# Fitting a nanobody to bacterial nitrogen regulatory protein P-II

The site on P-II posed a problem of mixed chemistry. Its strands and neighbouring helical and loop residues placed acidic and basic side chains among hydrophobic ones, so a nanobody (VHH) had to cover nonpolar surface while accommodating charge.

Target sequence: MKKIEAIIKPFKLDEVKEALHEIGLQGMTVTEAKGFGRQKGHTELYRGAEYVVDFLPKVKIEIVVGDAQVERAIEAIQQAAHTGRIGDGKIFVTPVEDAIRIRTGERGNDAL

Starting nanobody: EVQLVESGGGLVQAGGSLRLSCVASGITLANRIHAWYRQPPGNERDWVATIYGDAIQYADSVKGRFTVSRDNAKNTLYLQMNSLEPEDTATYYCWDFWSSIWGQGTLVTVSS

Modelled complex:
């Protein structure tokens, strides 16, 4: 099992949801977030160049999938969230040791 | 129930200014993602700006001309539009991220 965390632009959420539903991935958790990076914001100097750095609105999507579905899920998210501009976000993949469905006590892939 | 009501649209000369308002009910605007969109006549809706707390992001076409702000006491989102151009002619909508609710829109017409 892997957890996929995608940090995306807020207006891409509906497209990502739709893309994941099309490949049979229905369970997801969404969090509103603020991203910090080299986009417009406060002015700072870096390597003699002036950069503006501030928080920008972002959304985090979290899903847990079986190992066989990881690459399909990554591709679906990446294609749906893509604009080609700075700030499209990132996808992080981490191993998940176990999952437990609170209602039934099902474990591992059966809890997904 | 969630409602968003835009106002402040009208006819303005190129180079002029307008301030749009979006009054929310059934939700609190503070610390939630909201956005402004616009729909030019005969075209699709275009993203204008997104706000989440003090994090704000603008579309490239409006940067430096438009400013988003929020009055938490009035539960109202604002769009200050300066240096208006005929290409800014559109129906302007506010949008609530979580409910996916749109306002009814307010028409802005910029004459040359």
């Amino acid at each position: 099992m892997k957890k996929i965390e995608a940090i995306i632009k807020p207006f891409k959420l509906d497209e990502v949801k739709e893309a994941l539903h099309e490949i049979g991935l229905q369970g997801m958790t969404v969090t509103e977030a603020k991203g910090f990076g080299r986009q417009k914001g406060h002015t700072e100097l870096y390597r003699g160049a002036e950069y503006v750095v501030d928080f920008l609105p972002k959304v985090k999507i979290e899903i847990v999938v079986g190992d066989a579905q990881v690459e399909r899920a990554i591709e679906a998210i990446q294609q749906a969230a893509h604009t080609g501009r700075i700030g499209d976000g990132k996808i992080f993949v981490t191993p998940v040791e176990d999952a437990i469905r609170i209602r039934t006590g099902e474990r591992g892939n059966d809890a997904l | 129930e969630v409602q968003l009501v835009e106002s402040g649209g009208g006819l303005v000369q190129a180079g002029g200014s307008l301030r749009l308002s979006c009054v929310a009910s059934g939700i609190t605007l503070a610390n939630r993602i909201h956005a402004w969109y616009r729909q030019p006549p005969g075209n699709e809706r275009d993203w204008v700006a997104t706000i989440y707390g003090d994090a704000i992001q603008y579309a490239d076409s409006v940067k430096g001309r438009f400013t988003v702000s929020r009055d938490n006491a009035k539960n109202t989102l604002y769009l200050q539009m300066n240096s208006l151009e005929p290409e800014d002619t559109a129906t302007y909508y506010c949008w609530d991220f979580w409910s996916s609710i749109w306002g009814q829109g307010t028409l802005v017409t910029v004459s040359s």

All structures were computed, and every verdict on binding was a prediction from those models, never a measurement. Numbering runs sequentially along each chain, without an antibody scheme.

In the starting model, the binder's Arg32, Asp54 and Asp60 formed salt bridges with target Glu32, Lys34 and Arg85, respectively, while all three CDRs supplied packing. Each round applied swaps to the parent, the best design up to that point.

## Round 1: p.Gln57Leu

For p.Gln57Leu, the prediction was a probable large impairment of binding. In CDR2, Gln57 had packed against target Leu56. Leucine looked like a natural partner, yet the variant could not be placed confidently, suggesting that this position preferred a polar side chain.

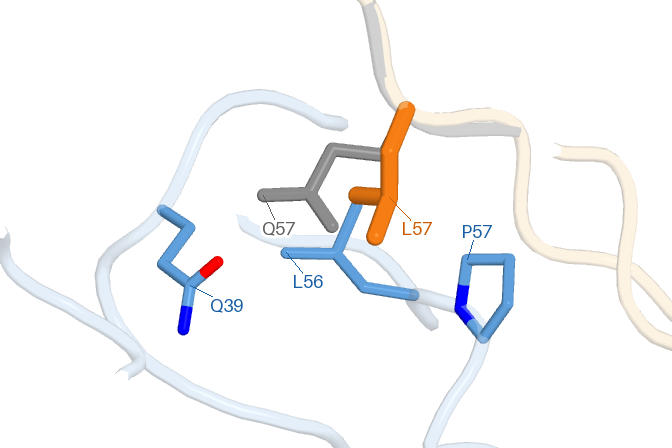
The p.Gln57Leu variant overlaid on the parent's pose near target Gln39, Leu56 and Pro57, with the old side chain gray, the new one orange and target residues blue. Dashes in these pictures mark polar contacts in a single prediction; a bond that most other predictions lack is treated as absent in the text.

## Round 2: p.Ile51Phe

On this prediction, p.Ile51Phe would make binding much weaker. Ile51 of CDR2 had only grazed target Pro57, and no reliable pose emerged with phenylalanine. That slight contact did not explain the loss.

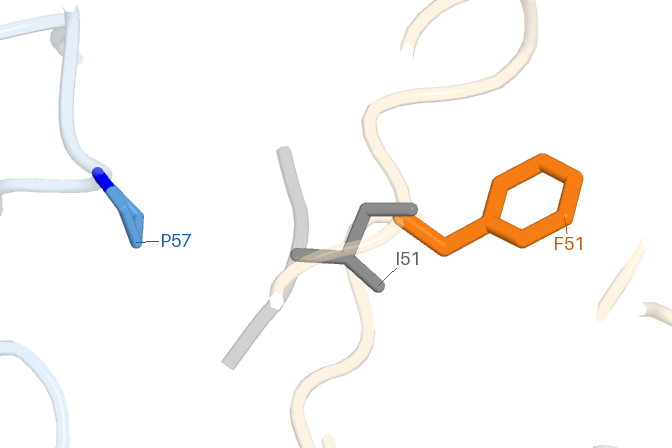
The p.Ile51Phe swap beside target Pro57.

## Round 3: p.Ile51Arg

The mutation p.Ile51Arg drew a computed binding call of weaker than the parent, again without a dependable pose. Since both a ring and a long cation fared poorly, isoleucine may have supported the shape of CDR2.

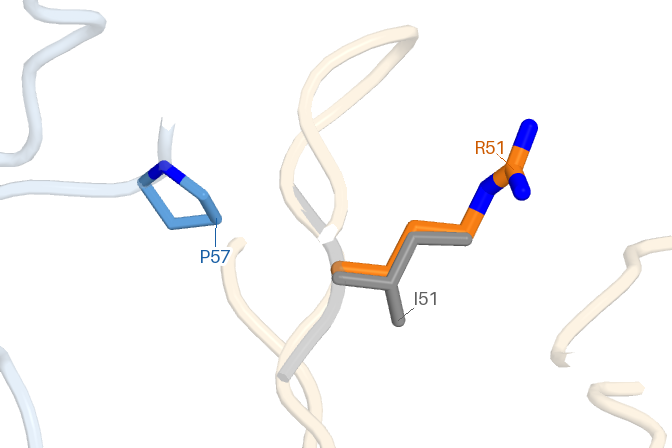
The p.Ile51Arg swap beside target Pro57.

## Round 4: p.Ile33Arg

Modelling marked p.Ile33Arg as a probable impairment. Ile33 of CDR1 had packed against target Pro10 and Glu32, hydrogen bonding to the latter through its backbone. Arginine offered a complementary charge but left the pose uncertain, perhaps because this spot needed nonpolar packing.

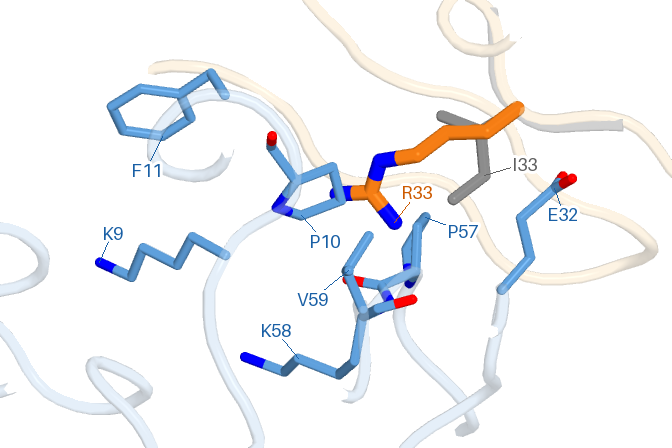
The p.Ile33Arg variant overlaid on the parent's pose near target Pro10, Glu32 and Pro57.

## Round 5: p.Arg32Asn and p.Tyr52Leu

Together, p.Arg32Asn and p.Tyr52Leu were predicted to make binding weaker. They removed the CDR1 charge paired with target Glu32 and the CDR2 ring lying against target Glu32, Ala33, Lys34 and Pro57. No convincing pose resulted, and either swap could have been responsible.

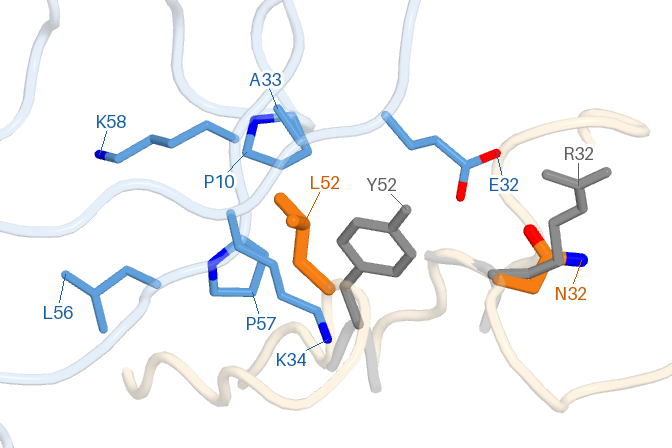
The p.Arg32Asn and p.Tyr52Leu variant overlaid on the parent's pose near target Glu32, Ala33, Lys34 and Pro57.

## Round 6: p.Arg32Leu and p.Tyr52Asn

For p.Arg32Leu with p.Tyr52Asn, the predicted call was binding greatly weakened relative to the parent. Exchanging the polar and nonpolar replacements restored neither the charge nor the ring, and the placement remained unresolved.

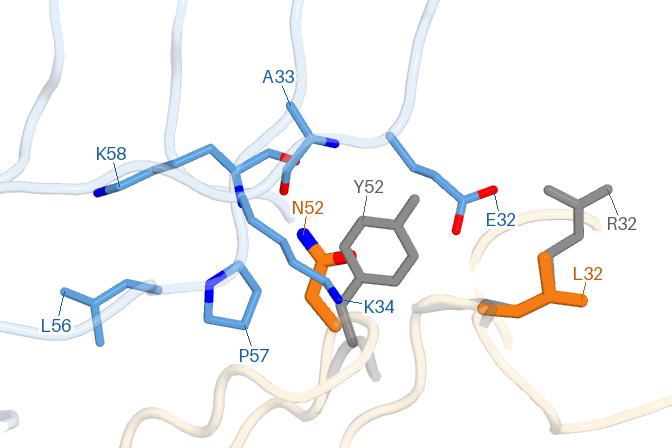
The p.Arg32Leu and p.Tyr52Asn variant overlaid on the parent's pose near target Glu32, Ala33, Lys34 and Pro57.

## Round 7: p.Ile33Leu and p.Trp98Arg

The pair p.Ile33Leu and p.Trp98Arg was computed to be a probable improvement and became the parent. Leu33 kept isoleucine's packing and backbone hydrogen bond. In CDR3, Trp98 had rested on target Val30 and Glu32; Arg98 gave up the valine but packed against the glutamate and formed a salt bridge with it.

Meanwhile, binder Arg32 lost its own bridge, binder Thr50 reached target Pro10, and binder Phe97 reached target Thr31. The glutamate may have been better served from CDR3, although neither swap was tested alone.

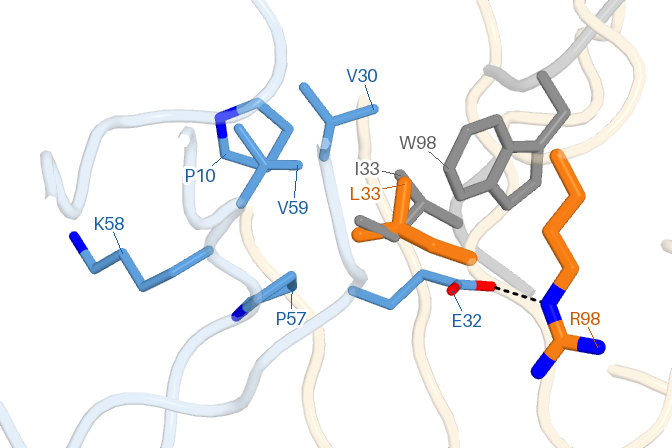
The p.Ile33Leu and p.Trp98Arg swaps near target Pro10, Val30 and Glu32.

## Round 8: p.Phe97Met

According to the prediction, p.Phe97Met would make binding stronger, and it was carried forward. Met97 of CDR3 retained phenylalanine's contacts with target Leu13, Val30, Glu32 and Val59 but dropped Thr31. Binder Arg98 also stopped packing against target Glu32, while keeping the salt bridge. Lost contacts could not explain a gain; flexible methionine may have fitted this largely aliphatic patch more comfortably than a rigid ring.

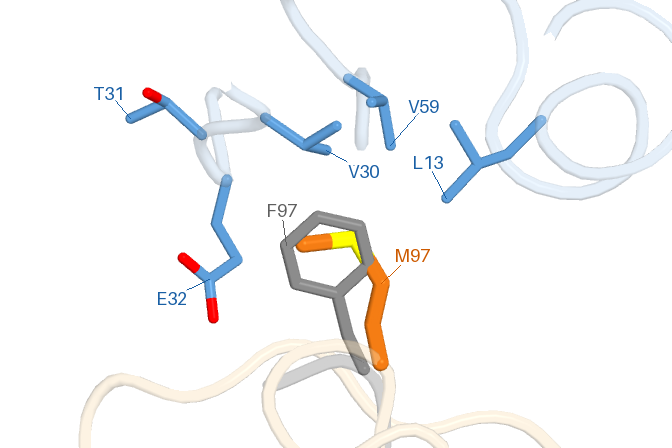
The p.Phe97Met swap among target Leu13, Val30, Thr31, Glu32 and Val59.

## Round 9: p.Arg32Tyr

The modelled call on p.Arg32Tyr was far weaker binding than the parent's. Binder Arg32 by then only brushed target Glu32, yet tyrosine yielded no trustworthy pose. Direct contact did not account for this; arginine may have contributed longer-range attraction or supported CDR1.

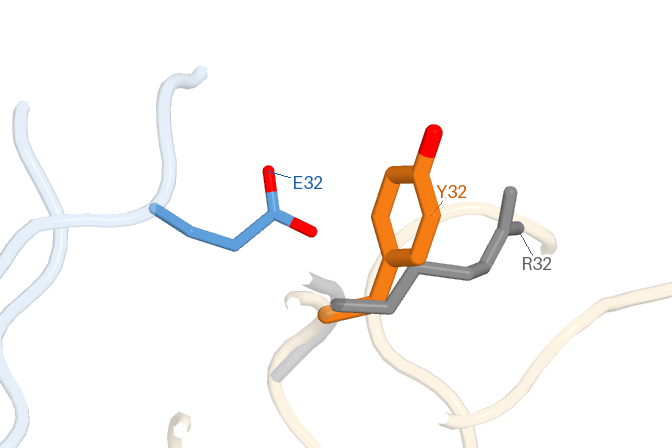
The p.Arg32Tyr swap beside target Glu32.

## Round 10: p.Tyr52Phe and p.Gln57Asp

Combining p.Tyr52Phe with p.Gln57Asp gave a probable improvement in predicted binding, and both swaps entered the parent. Phe52 preserved the ring's packing on target Glu32, Ala33 and Lys34, so the hydroxyl appeared dispensable. Binder Gln57 had come to skim target Leu56 and Pro57, whereas the shorter, still polar Asp57 packed against that leucine. Credit could not be divided between the swaps.

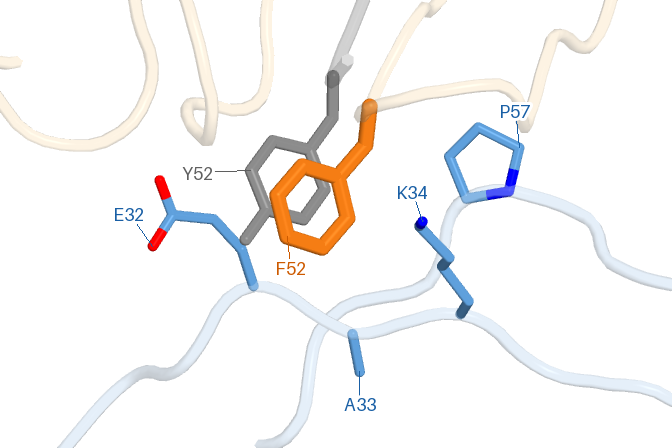
The p.Tyr52Phe swap near target Glu32, Ala33, Lys34 and Pro57.

## Round 11: p.Leu33Gly and p.Ile56Leu

With p.Leu33Gly and p.Ile56Leu, binding was expected to be much weaker. Glycine deleted the side chain that had covered target Pro10 and Glu32, and probably loosened the hydrogen-bonding backbone. Ile56 of CDR2 had made only glancing contact with target Leu56 and Pro57. The variant found no credible pose.

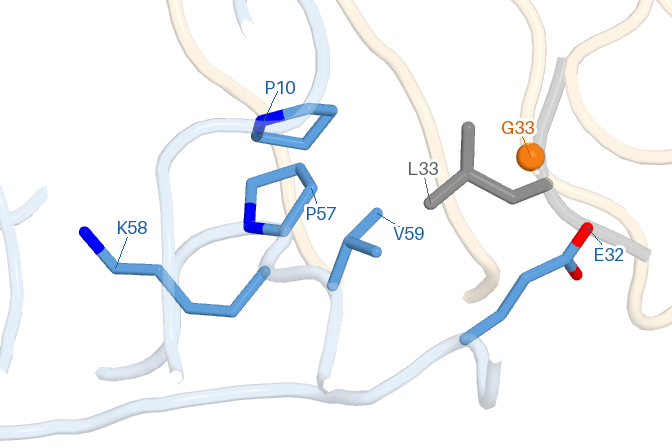
The p.Leu33Gly swap near target Pro10, Glu32 and Pro57.

## Round 12: p.Ala55Trp

For p.Ala55Trp, the computed call was binding sharply weakened against the parent. Ala55 of CDR2 had nestled among target Lys34, Phe55, Leu56 and Pro57. Tryptophan could not be positioned with confidence, plausibly because a space suited to a methyl group had no room for an indole.

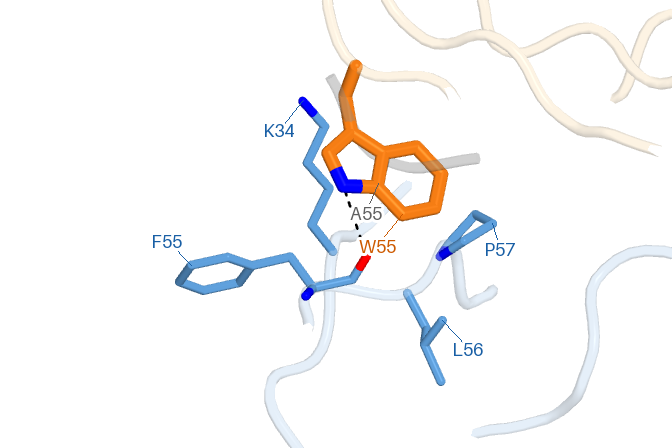
The p.Ala55Trp swap among target Lys34, Phe55, Leu56 and Pro57.

## Round 13: p.Ile56Leu

Alone, p.Ile56Leu was predicted to be a probable wash and was not kept. Like isoleucine, the new leucine grazed target Leu56 and Pro57, adding only a faint touch on Phe55. This pointed to glycine as the main cause of the loss in round 11.

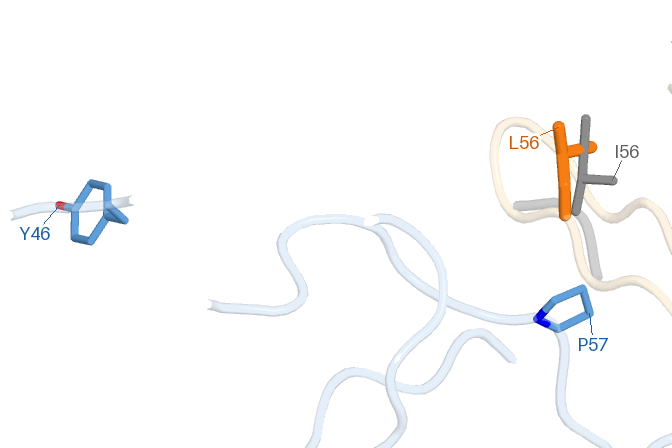
The p.Ile56Leu swap near target Tyr46 and Pro57.

## Round 14: p.Thr50Leu and p.Ile56Tyr

In the model, p.Thr50Leu with p.Ile56Tyr would make binding weaker. Leu50 of CDR2 kept threonine's packing on target Pro10 and Pro57, while Tyr56 only skirted target Phe55, Leu56 and Pro57. Binder Leu33 gained packing on target Pro57, and binder Arg98 on target Glu32. These contacts did not explain the decline, though either larger side chain might have strained the fit.

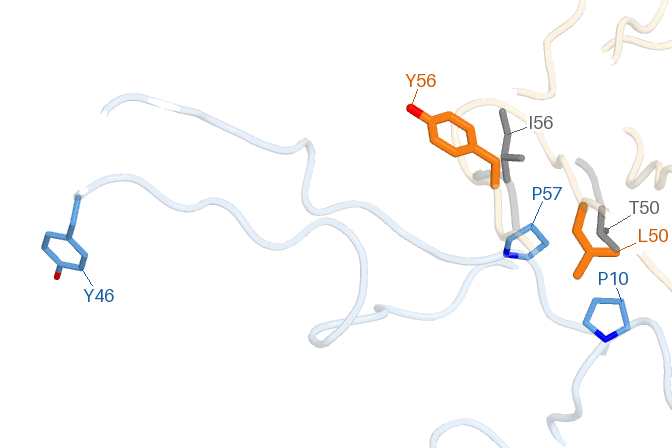
The p.Thr50Leu and p.Ile56Tyr swaps near target Pro10, Tyr46 and Pro57.

## Round 15: p.Arg32Asn and p.Leu33Glu

The predicted call for p.Arg32Asn with p.Leu33Glu was binding far below the parent's, with no secure pose. The pair removed a positive charge near target Glu32 and put an acid where leucine had packed on that glutamate and Pro10. Repulsion and lost packing were plausible causes, but the swaps' effects were not separable.

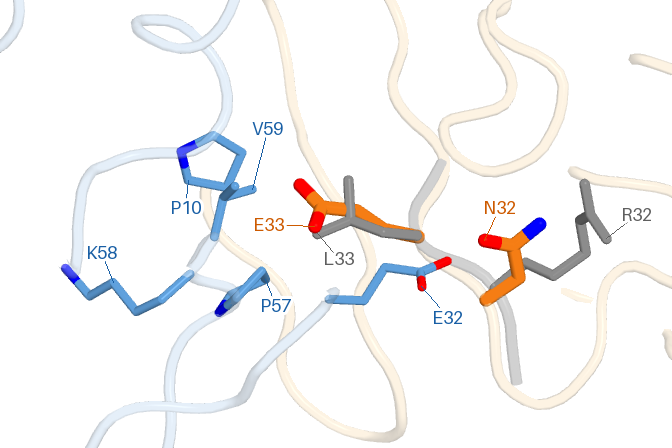
The p.Arg32Asn and p.Leu33Glu variant overlaid on the parent's pose near target Pro10, Glu32 and Pro57.

## Round 16: p.Ile56Met

Modelling made p.Ile56Met a probable wash, so the parent stayed. Methionine added a faint contact with target Phe55 to isoleucine's light touches on target Leu56 and Pro57. The position seemed too peripheral to distinguish similar hydrophobic side chains.

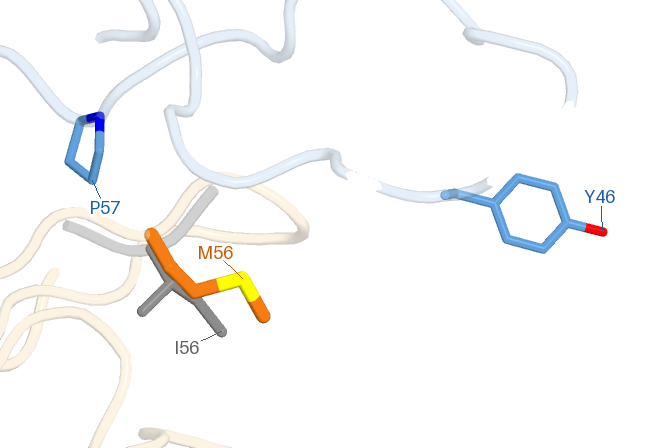
The p.Ile56Met swap near target Tyr46 and Pro57.

## The resulting design

The best design came from round 10 and carried p.Ile33Leu, p.Tyr52Phe, p.Gln57Asp, p.Phe97Met and p.Trp98Arg. It was predicted to bind far better than the starting nanobody, although confidence in its interface was moderate.

Final nanobody: EVQLVESGGGLVQAGGSLRLSCVASGITLANRLHAWYRQPPGNERDWVATIFGDAIDYADSVKGRFTVSRDNAKNTLYLQMNSLEPEDTATYYCWDMRSSIWGQGTLVTVSS

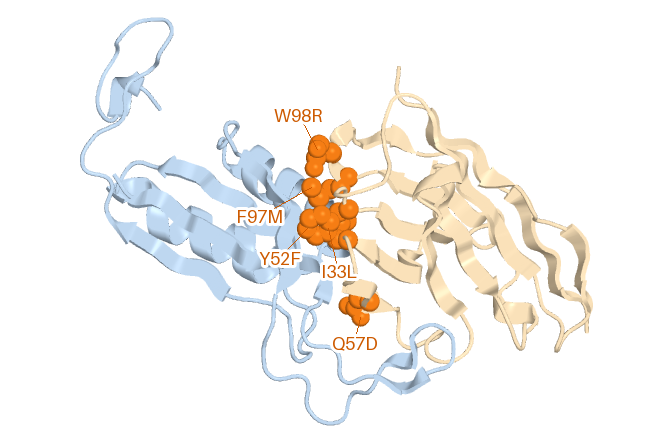
The final complex, with the target pale blue, the binder pale orange and side chains that differ from the start as orange spheres.

## What the predictions favored at this site

The predictions favored a binder that surrounded target Glu32: an aliphatic residue at binder position 33 with its backbone hydrogen bond, an aromatic ring at 52, and a salt bridge from Arg98. Flexible, hydrophobic Met97 suited the target's Leu13, Val30 and Val59 patch. Along target residues 55 to 57, the preferred binder had a small Ala55, a compact Thr50 and a polar residue at 57. The preferences at 50, 52 and 98 rested on paired swaps. In the binder's framework, Trp47 packed on target Phe11 and Asp60 paired with target Arg85, though neither was varied.

The models argued against charge or glycine at binder position 33, a bulky ring at 55 and leucine at 57. They also favored keeping binder Arg32 and Ile51 despite their sparse contacts, while leucine or methionine at binder position 56 offered no predicted gain.